Biochemist: The target is the head morphogenesis protein: MNGPTMCHTRGDSFVVQGRVSQDGIPVDITDWVIRSQVRNGSEVVAELVISMTDATKGLYRAEALDTTNWPLVTLDIDIHYAMPGGYKYTTPTGKVAVKPGGYYAP

The starting minibinder is: GSFYFGKIYRRKPKKGGKPRQYLVQAERFPDSKIEFVTVFESDAEDDEDYEAFIERLLDEAERRLR

Predicted complex (target, then binder):
């Protein structure tokens, strides 16, 4: 299923806030391995930096603080979860249309 | 299969500036009842309501999966 496409201003920080729950109850993700890539086709543009903001409540963040080098195209983003016991899941691909910023710094 | 929810929200910061987009994606797997919810944001925000807003987006997405 194709979801909506968001716009991102090149150079701005890009942040993902994530939460995992089971039947509405937060899941402790302390031992999970979470990774996220932003890609242009087969080319990895960025590997987002993952941090657990409150792992016992299922909360994490994925971010790229400086997106100055992102190309001005529509990029693909997903999140990969590796759970204890070996189960793995990758989200549906999100779309991010990268636009030039109004601020110019040579 | 899974159940999917996706929506773009727009919010103008209280301090002013351009409206920001938040792409919410959520998926629920009925067998395990595990829900994955993400909010994608193009810029960091220092608005005092920011964390409460993100929490509301996460909660709404979980509700929509049910």
């Amino acid at each position: 299923m194709n979801g909506p496409t968001m716009c991102h201003t090149r150079g701005d920080s890009f942040v993902v806030q994530g939460r995992v729950s089971q039947d509405g109850i937060p899941v402790d993700i302390t031992d999970w391995v979470i990774r996220s890539q932003v890609r242009n086709g087969s080319e990895v543009v960025a590997e987002l930096v993952i941090s657990m903001t409150d792992a016992t409540k299922g909360l994490y963040r994925a971010e790229a603080l400086d997106t100055t080098n992102w190309p001005l195209v529509t990029l693909d983003i997903d999140i990969h979860y590796a759970m204890p016991g070996g189960y793995k899941y990758t989200t549906p691909t999100g779309k991010v249309a990268v636009k030039p910023g109004g601020y110019y710094a040579p | 299969g899974s159940f999917y929810f996706g929506k773009i929200y727009r919010r103008k910061p209280k301090k002013g500036g351009k409206p920001r987009q938040y792409l919410v994606q959520a998926e629920r797997f009925p067998d395990s009842k595990i829900e994955f919810v993400t909010v994608f944001e193009s810029d960091a925000e220092d608005d005092e309501d920011y964390e409460a807003f993100i929490e509301r987006l996460l909660d709404e997405a979980e509700r929509r999966l049910r």

Structural biologist: All structures and binding effects here are computed, and would take experiments to confirm.

Biochemist: What do Lys33→Met and Glu41→Asp together do to the predicted strength of the complex?

Structural biologist: They weaken it greatly. Both sit in the binder's third strand, where Lys33 makes backbone hydrogen bonds with target Asp23, and Glu41 with target Val15. The replacements lose that pairing and only graze the target. The strand seems to loosen at both ends, though neither substitution can be blamed individually.

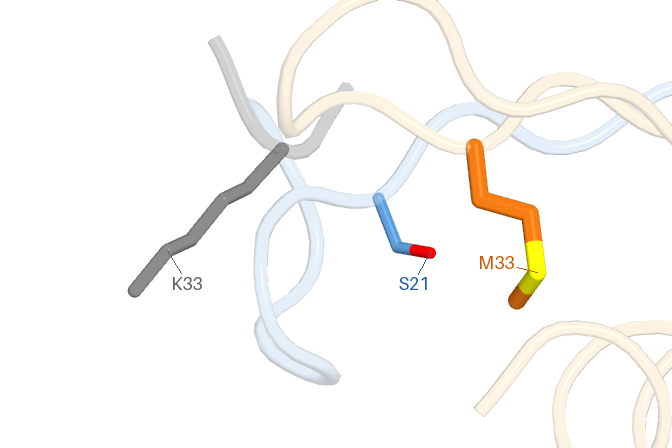
Lys33→Met near target Ser21, with the old binder laid onto the new pose, the old side chain gray, the new one orange and the target blue. The close-ups each come from a single predicted structure, whose polar contacts are dashed; the text counts only contacts that most of the models share.

Biochemist: I need a binder at least as good as the running best. Is Phe40→Ile predicted to clear that bar?

Structural biologist: Yes, it surpasses it and becomes the running best. In the third strand, Phe40 rests against target Phe14, Val16 and Ile77. Isoleucine keeps these and adds target Met6. A branched, strand-favoring side chain probably fits this hydrophobic patch better than a ring.

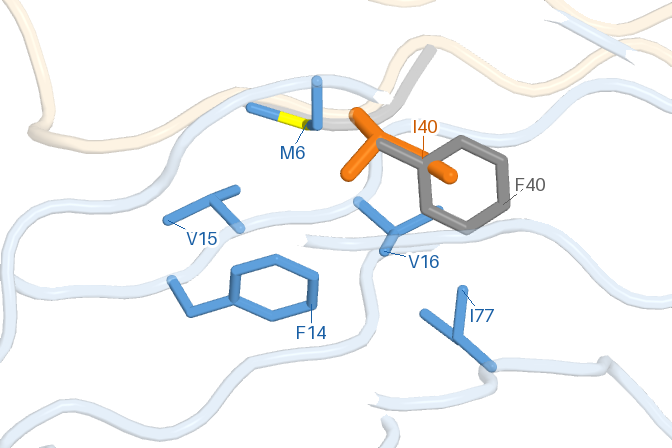
Phe40→Ile with target Met6, Phe14, Val16 and Ile77.

Biochemist: Is the Lys33→Thr variant expected to be a better binder than the running best?

Structural biologist: No, a much poorer one. Threonine keeps the backbone pairing with target Asp23 but no longer packs against it, and binder Ser32 and Glu35 lose hydrogen bonds to target Gln22 and Gly24. In this setting, lysine may help steady the end of the strand.

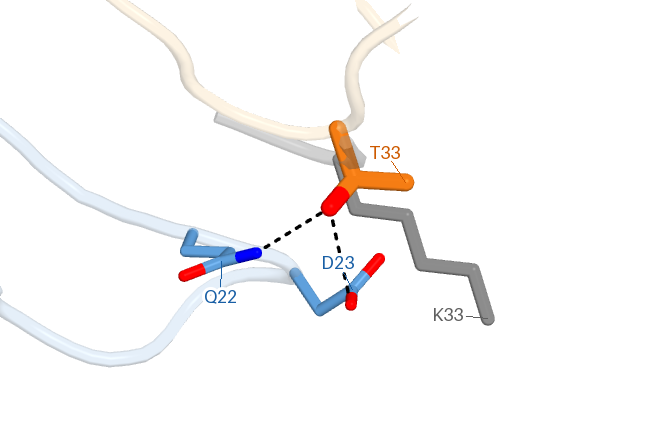
Lys33→Thr with target Gln22 and Asp23.

Biochemist: How does Val37→Asp affect the modelled strength of the complex?

Structural biologist: It weakens it severely, and the binder finds no reliable placement. Val37 pairs its backbone with target Arg19, midway along the third strand. Aspartate is charged and a poor strand former, so it plausibly disrupts that pairing.

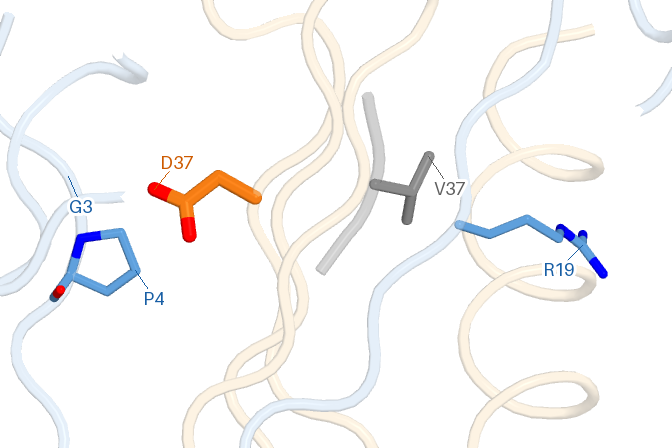
Val37→Asp laid onto the earlier design's pose, with target Gly3, Pro4 and Arg19.

Biochemist: Does Phe29→Lys at least equal the running best in predicted binding?

Structural biologist: Yes, it matches it, but is not carried forward. Both side chains lie against target Tyr89 from the binder's second strand. Lysine's hydrocarbon stretch can apparently stand in for the ring.

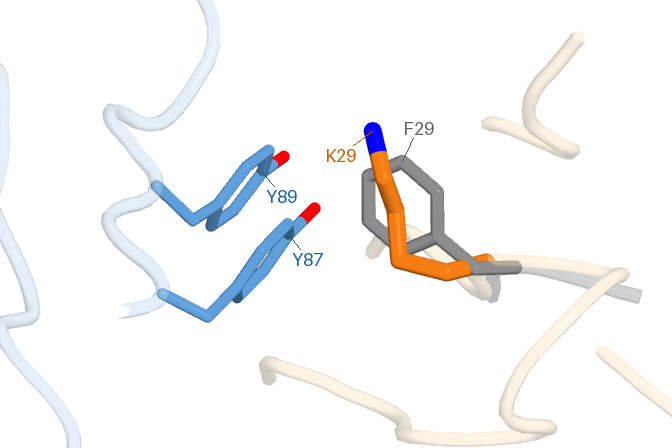
Phe29→Lys with target Tyr87 and Tyr89.

Biochemist: Should Ile34→Thr with Thr38→Val give a better binder?

Structural biologist: No, the prediction is far poorer. In the third strand, Ile34 leans on target Gln22, which threonine only brushes. Val38 keeps target Val16 but loses the contact Thr38 has with target Ile79. Either loss could matter, as the substitutions come together.

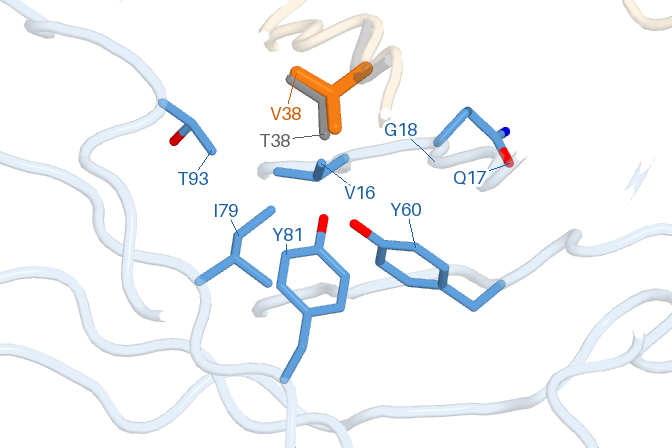
Thr38→Val with target Val16, Ile79 and Tyr81.

Biochemist: What does Phe36→Val do to the computed strength of the complex?

Structural biologist: Nothing notable, so phenylalanine stays. From the third strand, its ring touches target Val20, Trp32, Tyr81, Met83 and Tyr89, while valine keeps only Val20 and Tyr81. However, binder Phe29 now reaches target Trp32 and Tyr81, which may compensate.

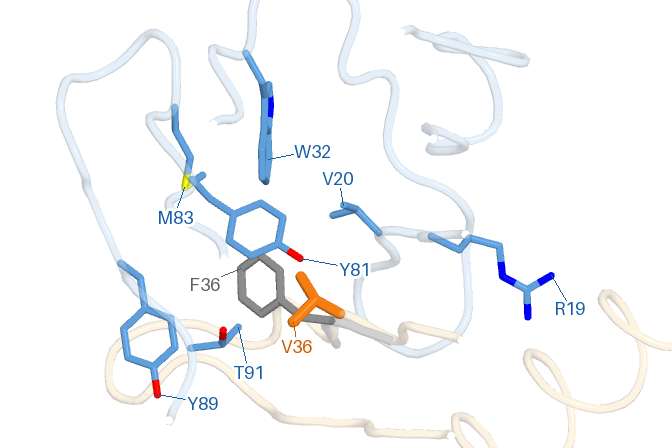
Phe36→Val with target Val20, Trp32, Tyr81, Met83 and Tyr89.

Biochemist: Is Glu62→Gln predicted to meet the standard of the running best?

Structural biologist: Yes, it draws level, without replacing it. On the binder's helix, Glu62 forms a salt bridge with target Arg19 and a hydrogen bond with target Ser21. Glutamine hydrogen-bonds to both, so the charge seems dispensable here.

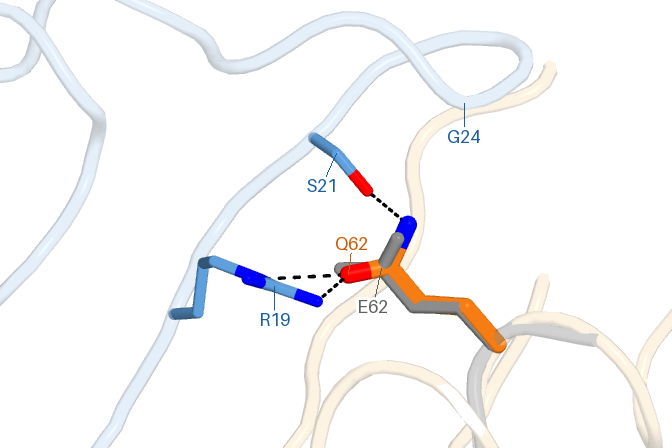
Glu62→Gln with target Arg19 and Ser21.

Biochemist: Is the variant with Gly6→Ile and Glu51→Pro a better binder in the predictions?

Structural biologist: No, it is far poorer and docks differently. Position 6, in the first strand, goes from skimming target Pro4 to backbone pairing with target Arg19. Position 51 loses its salt bridge to target Arg61. Proline may distort the helix there, or isoleucine may crowd the space glycine leaves, but the effects cannot be separated.

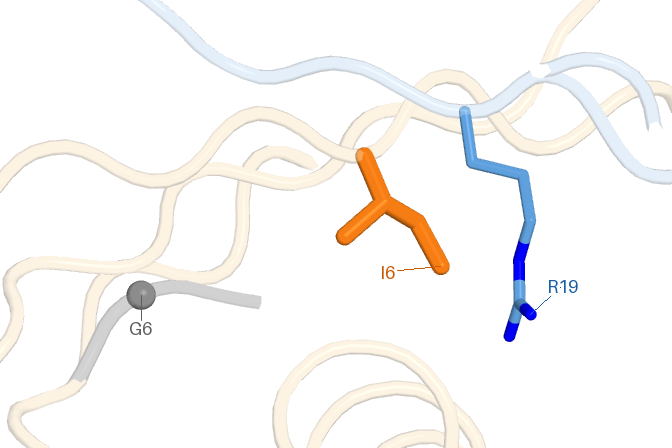
Gly6→Ile with target Arg19, the old binder laid onto the new pose.

Biochemist: How does the complex's predicted strength respond to Leu23→Ile with Phe36→Val?

Structural biologist: It drops sharply. Position 23, in the second strand, still touches target Pro4 and Met6. Val36 again covers less than the ring does, and binder Thr38 loses target Ile79. Since Phe36→Val alone is tolerated, suspicion falls on Leu23→Ile or the combination, though position 23's contacts do not explain why.

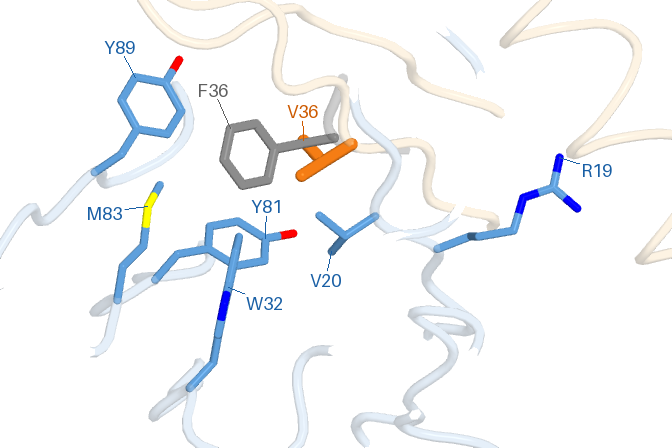
Phe36→Val with target Val20, Trp32, Tyr81 and Tyr89.

Biochemist: Is Ile34→Val expected to hold its own against the running best?

Structural biologist: No, it falls far short. The binder adopts another pose, with Val34 against target Pro92 instead of Gln22. Valine is only one carbon smaller, which suggests that isoleucine's reach helps seat the strand.

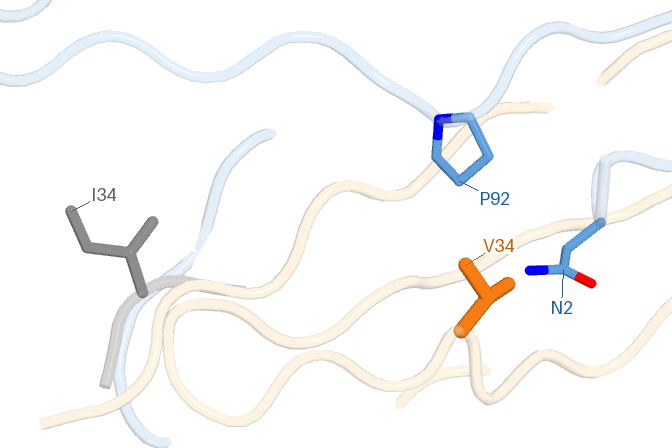
Ile34→Val with target Asn2 and Pro92, the old binder laid onto the new pose.

Biochemist: Do Glu27→Val and Glu41→Trp make a better predicted binder?

Structural biologist: Yes, and this variant becomes the running best. In the second strand, Val27 gives up glutamate's hydrogen bond to target Tyr89 but packs against target Thr91 as well as Pro92. Trp41 keeps its backbone pairing and packing with target Val15 and spreads onto target Gln17 and Arg61. Binder Arg28 also gains a salt bridge to target Asp23. Broader packing may explain the gain, but neither substitution can take sole credit.

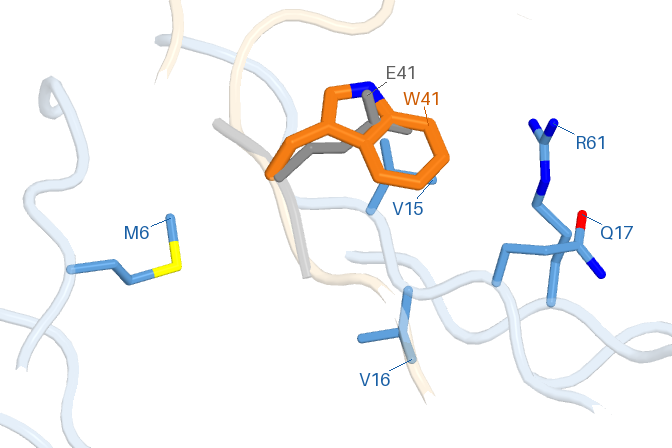
Glu41→Trp with target Val15, Gln17 and Arg61.

Biochemist: What is the computed effect of Ser42→Asn on the complex?

Structural biologist: It weakens it. At the end of the third strand, Ser42 sits against target Asp12, whereas asparagine touches and hydrogen-bonds to target His8. The contacts offer no clear reason for the decline, but a new hydrogen bond evidently need not help.

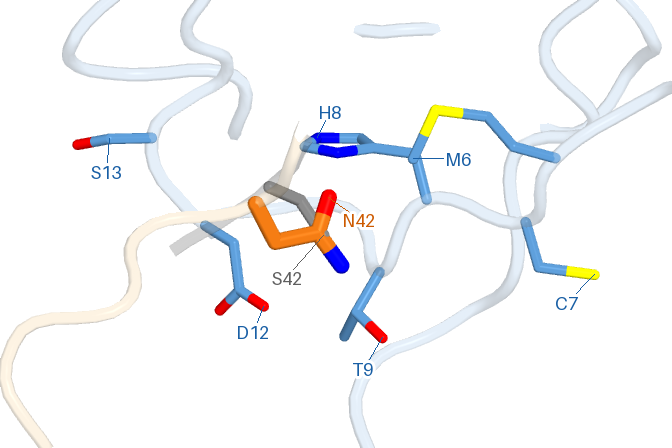
Ser42→Asn with target His8 and Asp12.

Biochemist: Does Gly6→Ser with Lys33→Thr reach the level of the running best in the predictions?

Structural biologist: Yes, it matches it, and the running best stays. Ser6 packs against target Pro4, which glycine hardly reaches. Thr33 keeps both pairing and packing with target Asp23 and adds hydrogen bonds to it and to target Gln22, though binder Arg28 loses its salt bridge. Threonine's earlier cost thus seems to depend on context, whether Ser6 or the changes at positions 27 and 41.

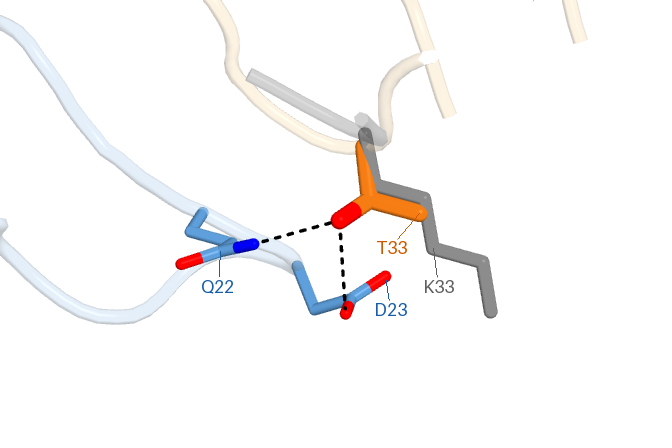
Lys33→Thr with target Gln22 and Asp23.

Biochemist: Would Val39→Phe with Trp41→Ser be expected to bind better?

Structural biologist: No, far worse. Phe39 touches target Gln17 but loses valine's backbone pairing with it. Ser41 loses tryptophan's pairing with target Val15 and its broad packing. Even binder Lys33 unpairs from target Asp23, so the whole strand appears unseated, by either substitution or both.

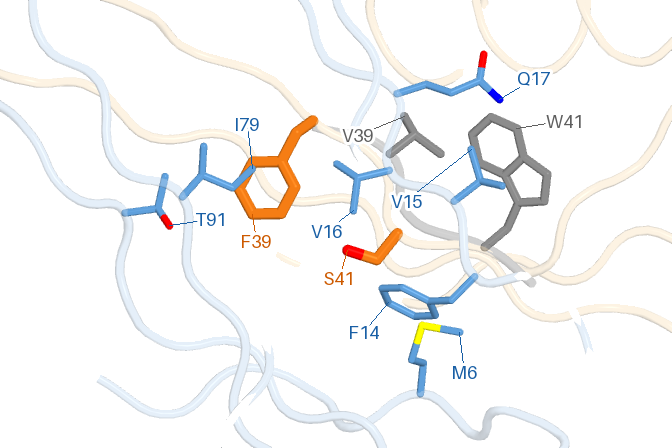
Trp41→Ser and Val39→Phe with target Phe14, Val15, Val16 and Gln17, the old binder laid onto the new pose.

Biochemist: What does Lys18→Arg do to the modelled strength of the complex?

Structural biologist: Nothing notable, and lysine stays. Neither side chain makes a lasting target contact from this binder loop, so exchanging one positive charge for another probably matters little.

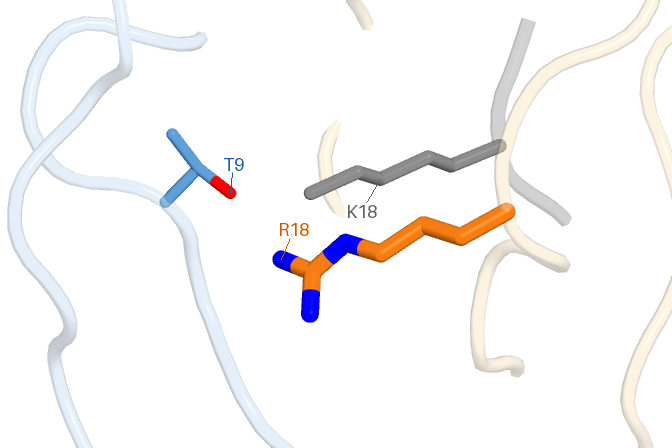
Lys18→Arg near target Thr9.

Biochemist: Is Ile34→Arg predicted to be at least as good as the running best?

Structural biologist: No, it falls far below, with no dependable docking arrangement. In the running best, Ile34 nestles against target Gln22, Met83 and Tyr89. A long, charged side chain probably suits that largely nonpolar site poorly.

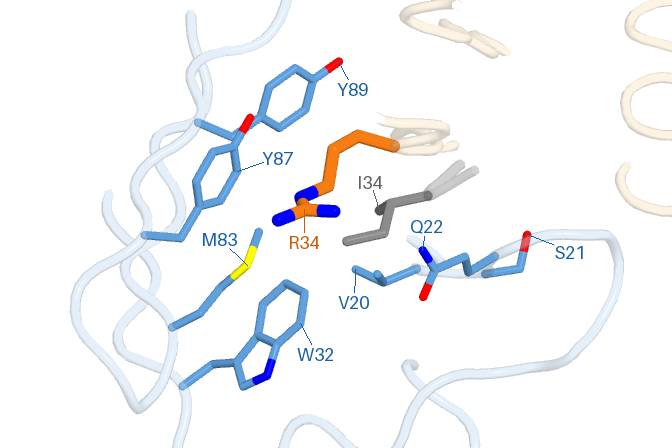
Ile34→Arg with target Gln22, Met83 and Tyr89.

Biochemist: Which design is best overall?

Structural biologist: The one carrying Phe40→Ile, Glu27→Val and Glu41→Trp. It is predicted to bind far better than the start, with a confidently modelled interface.

Its sequence is: GSFYFGKIYRRKPKKGGKPRQYLVQAVRFPDSKIEFVTVIWSDAEDDEDYEAFIERLLDEAERRLR

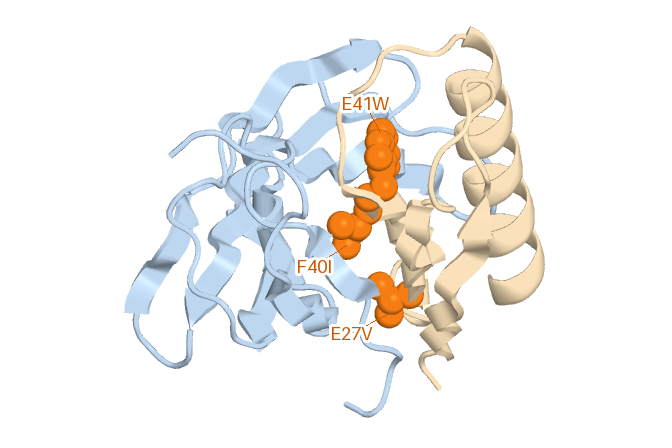
The whole final complex, with the target pale blue, the binder pale orange and side chains that differ from the start as orange spheres.

Biochemist: So what does this target want from a binder?

Structural biologist: The predictions favor a binder strand, residues 33 to 43, whose backbone pairs with the target from Asp23 back to Ser13. Along it they favor isoleucine at 34 against target Gln22, Met83 and Tyr89, strand-forming valines at 37 and 39, and isoleucine at 40 in the hydrophobic patch around target Phe14. Tryptophan at 41 and valine at 27 are favored as a pair, both for apparently broader packing. Leu23 and Thr38 are safest left alone, as is the small Ser42.

There is latitude at binder positions 18, 29 and 62, and a smaller hydrophobic residue can serve at 36, at least on its own. Position 33 depends on its surroundings. The predictions argue against shortening or charging position 34, placing aspartate mid-strand, and any combination that breaks the backbone pairing.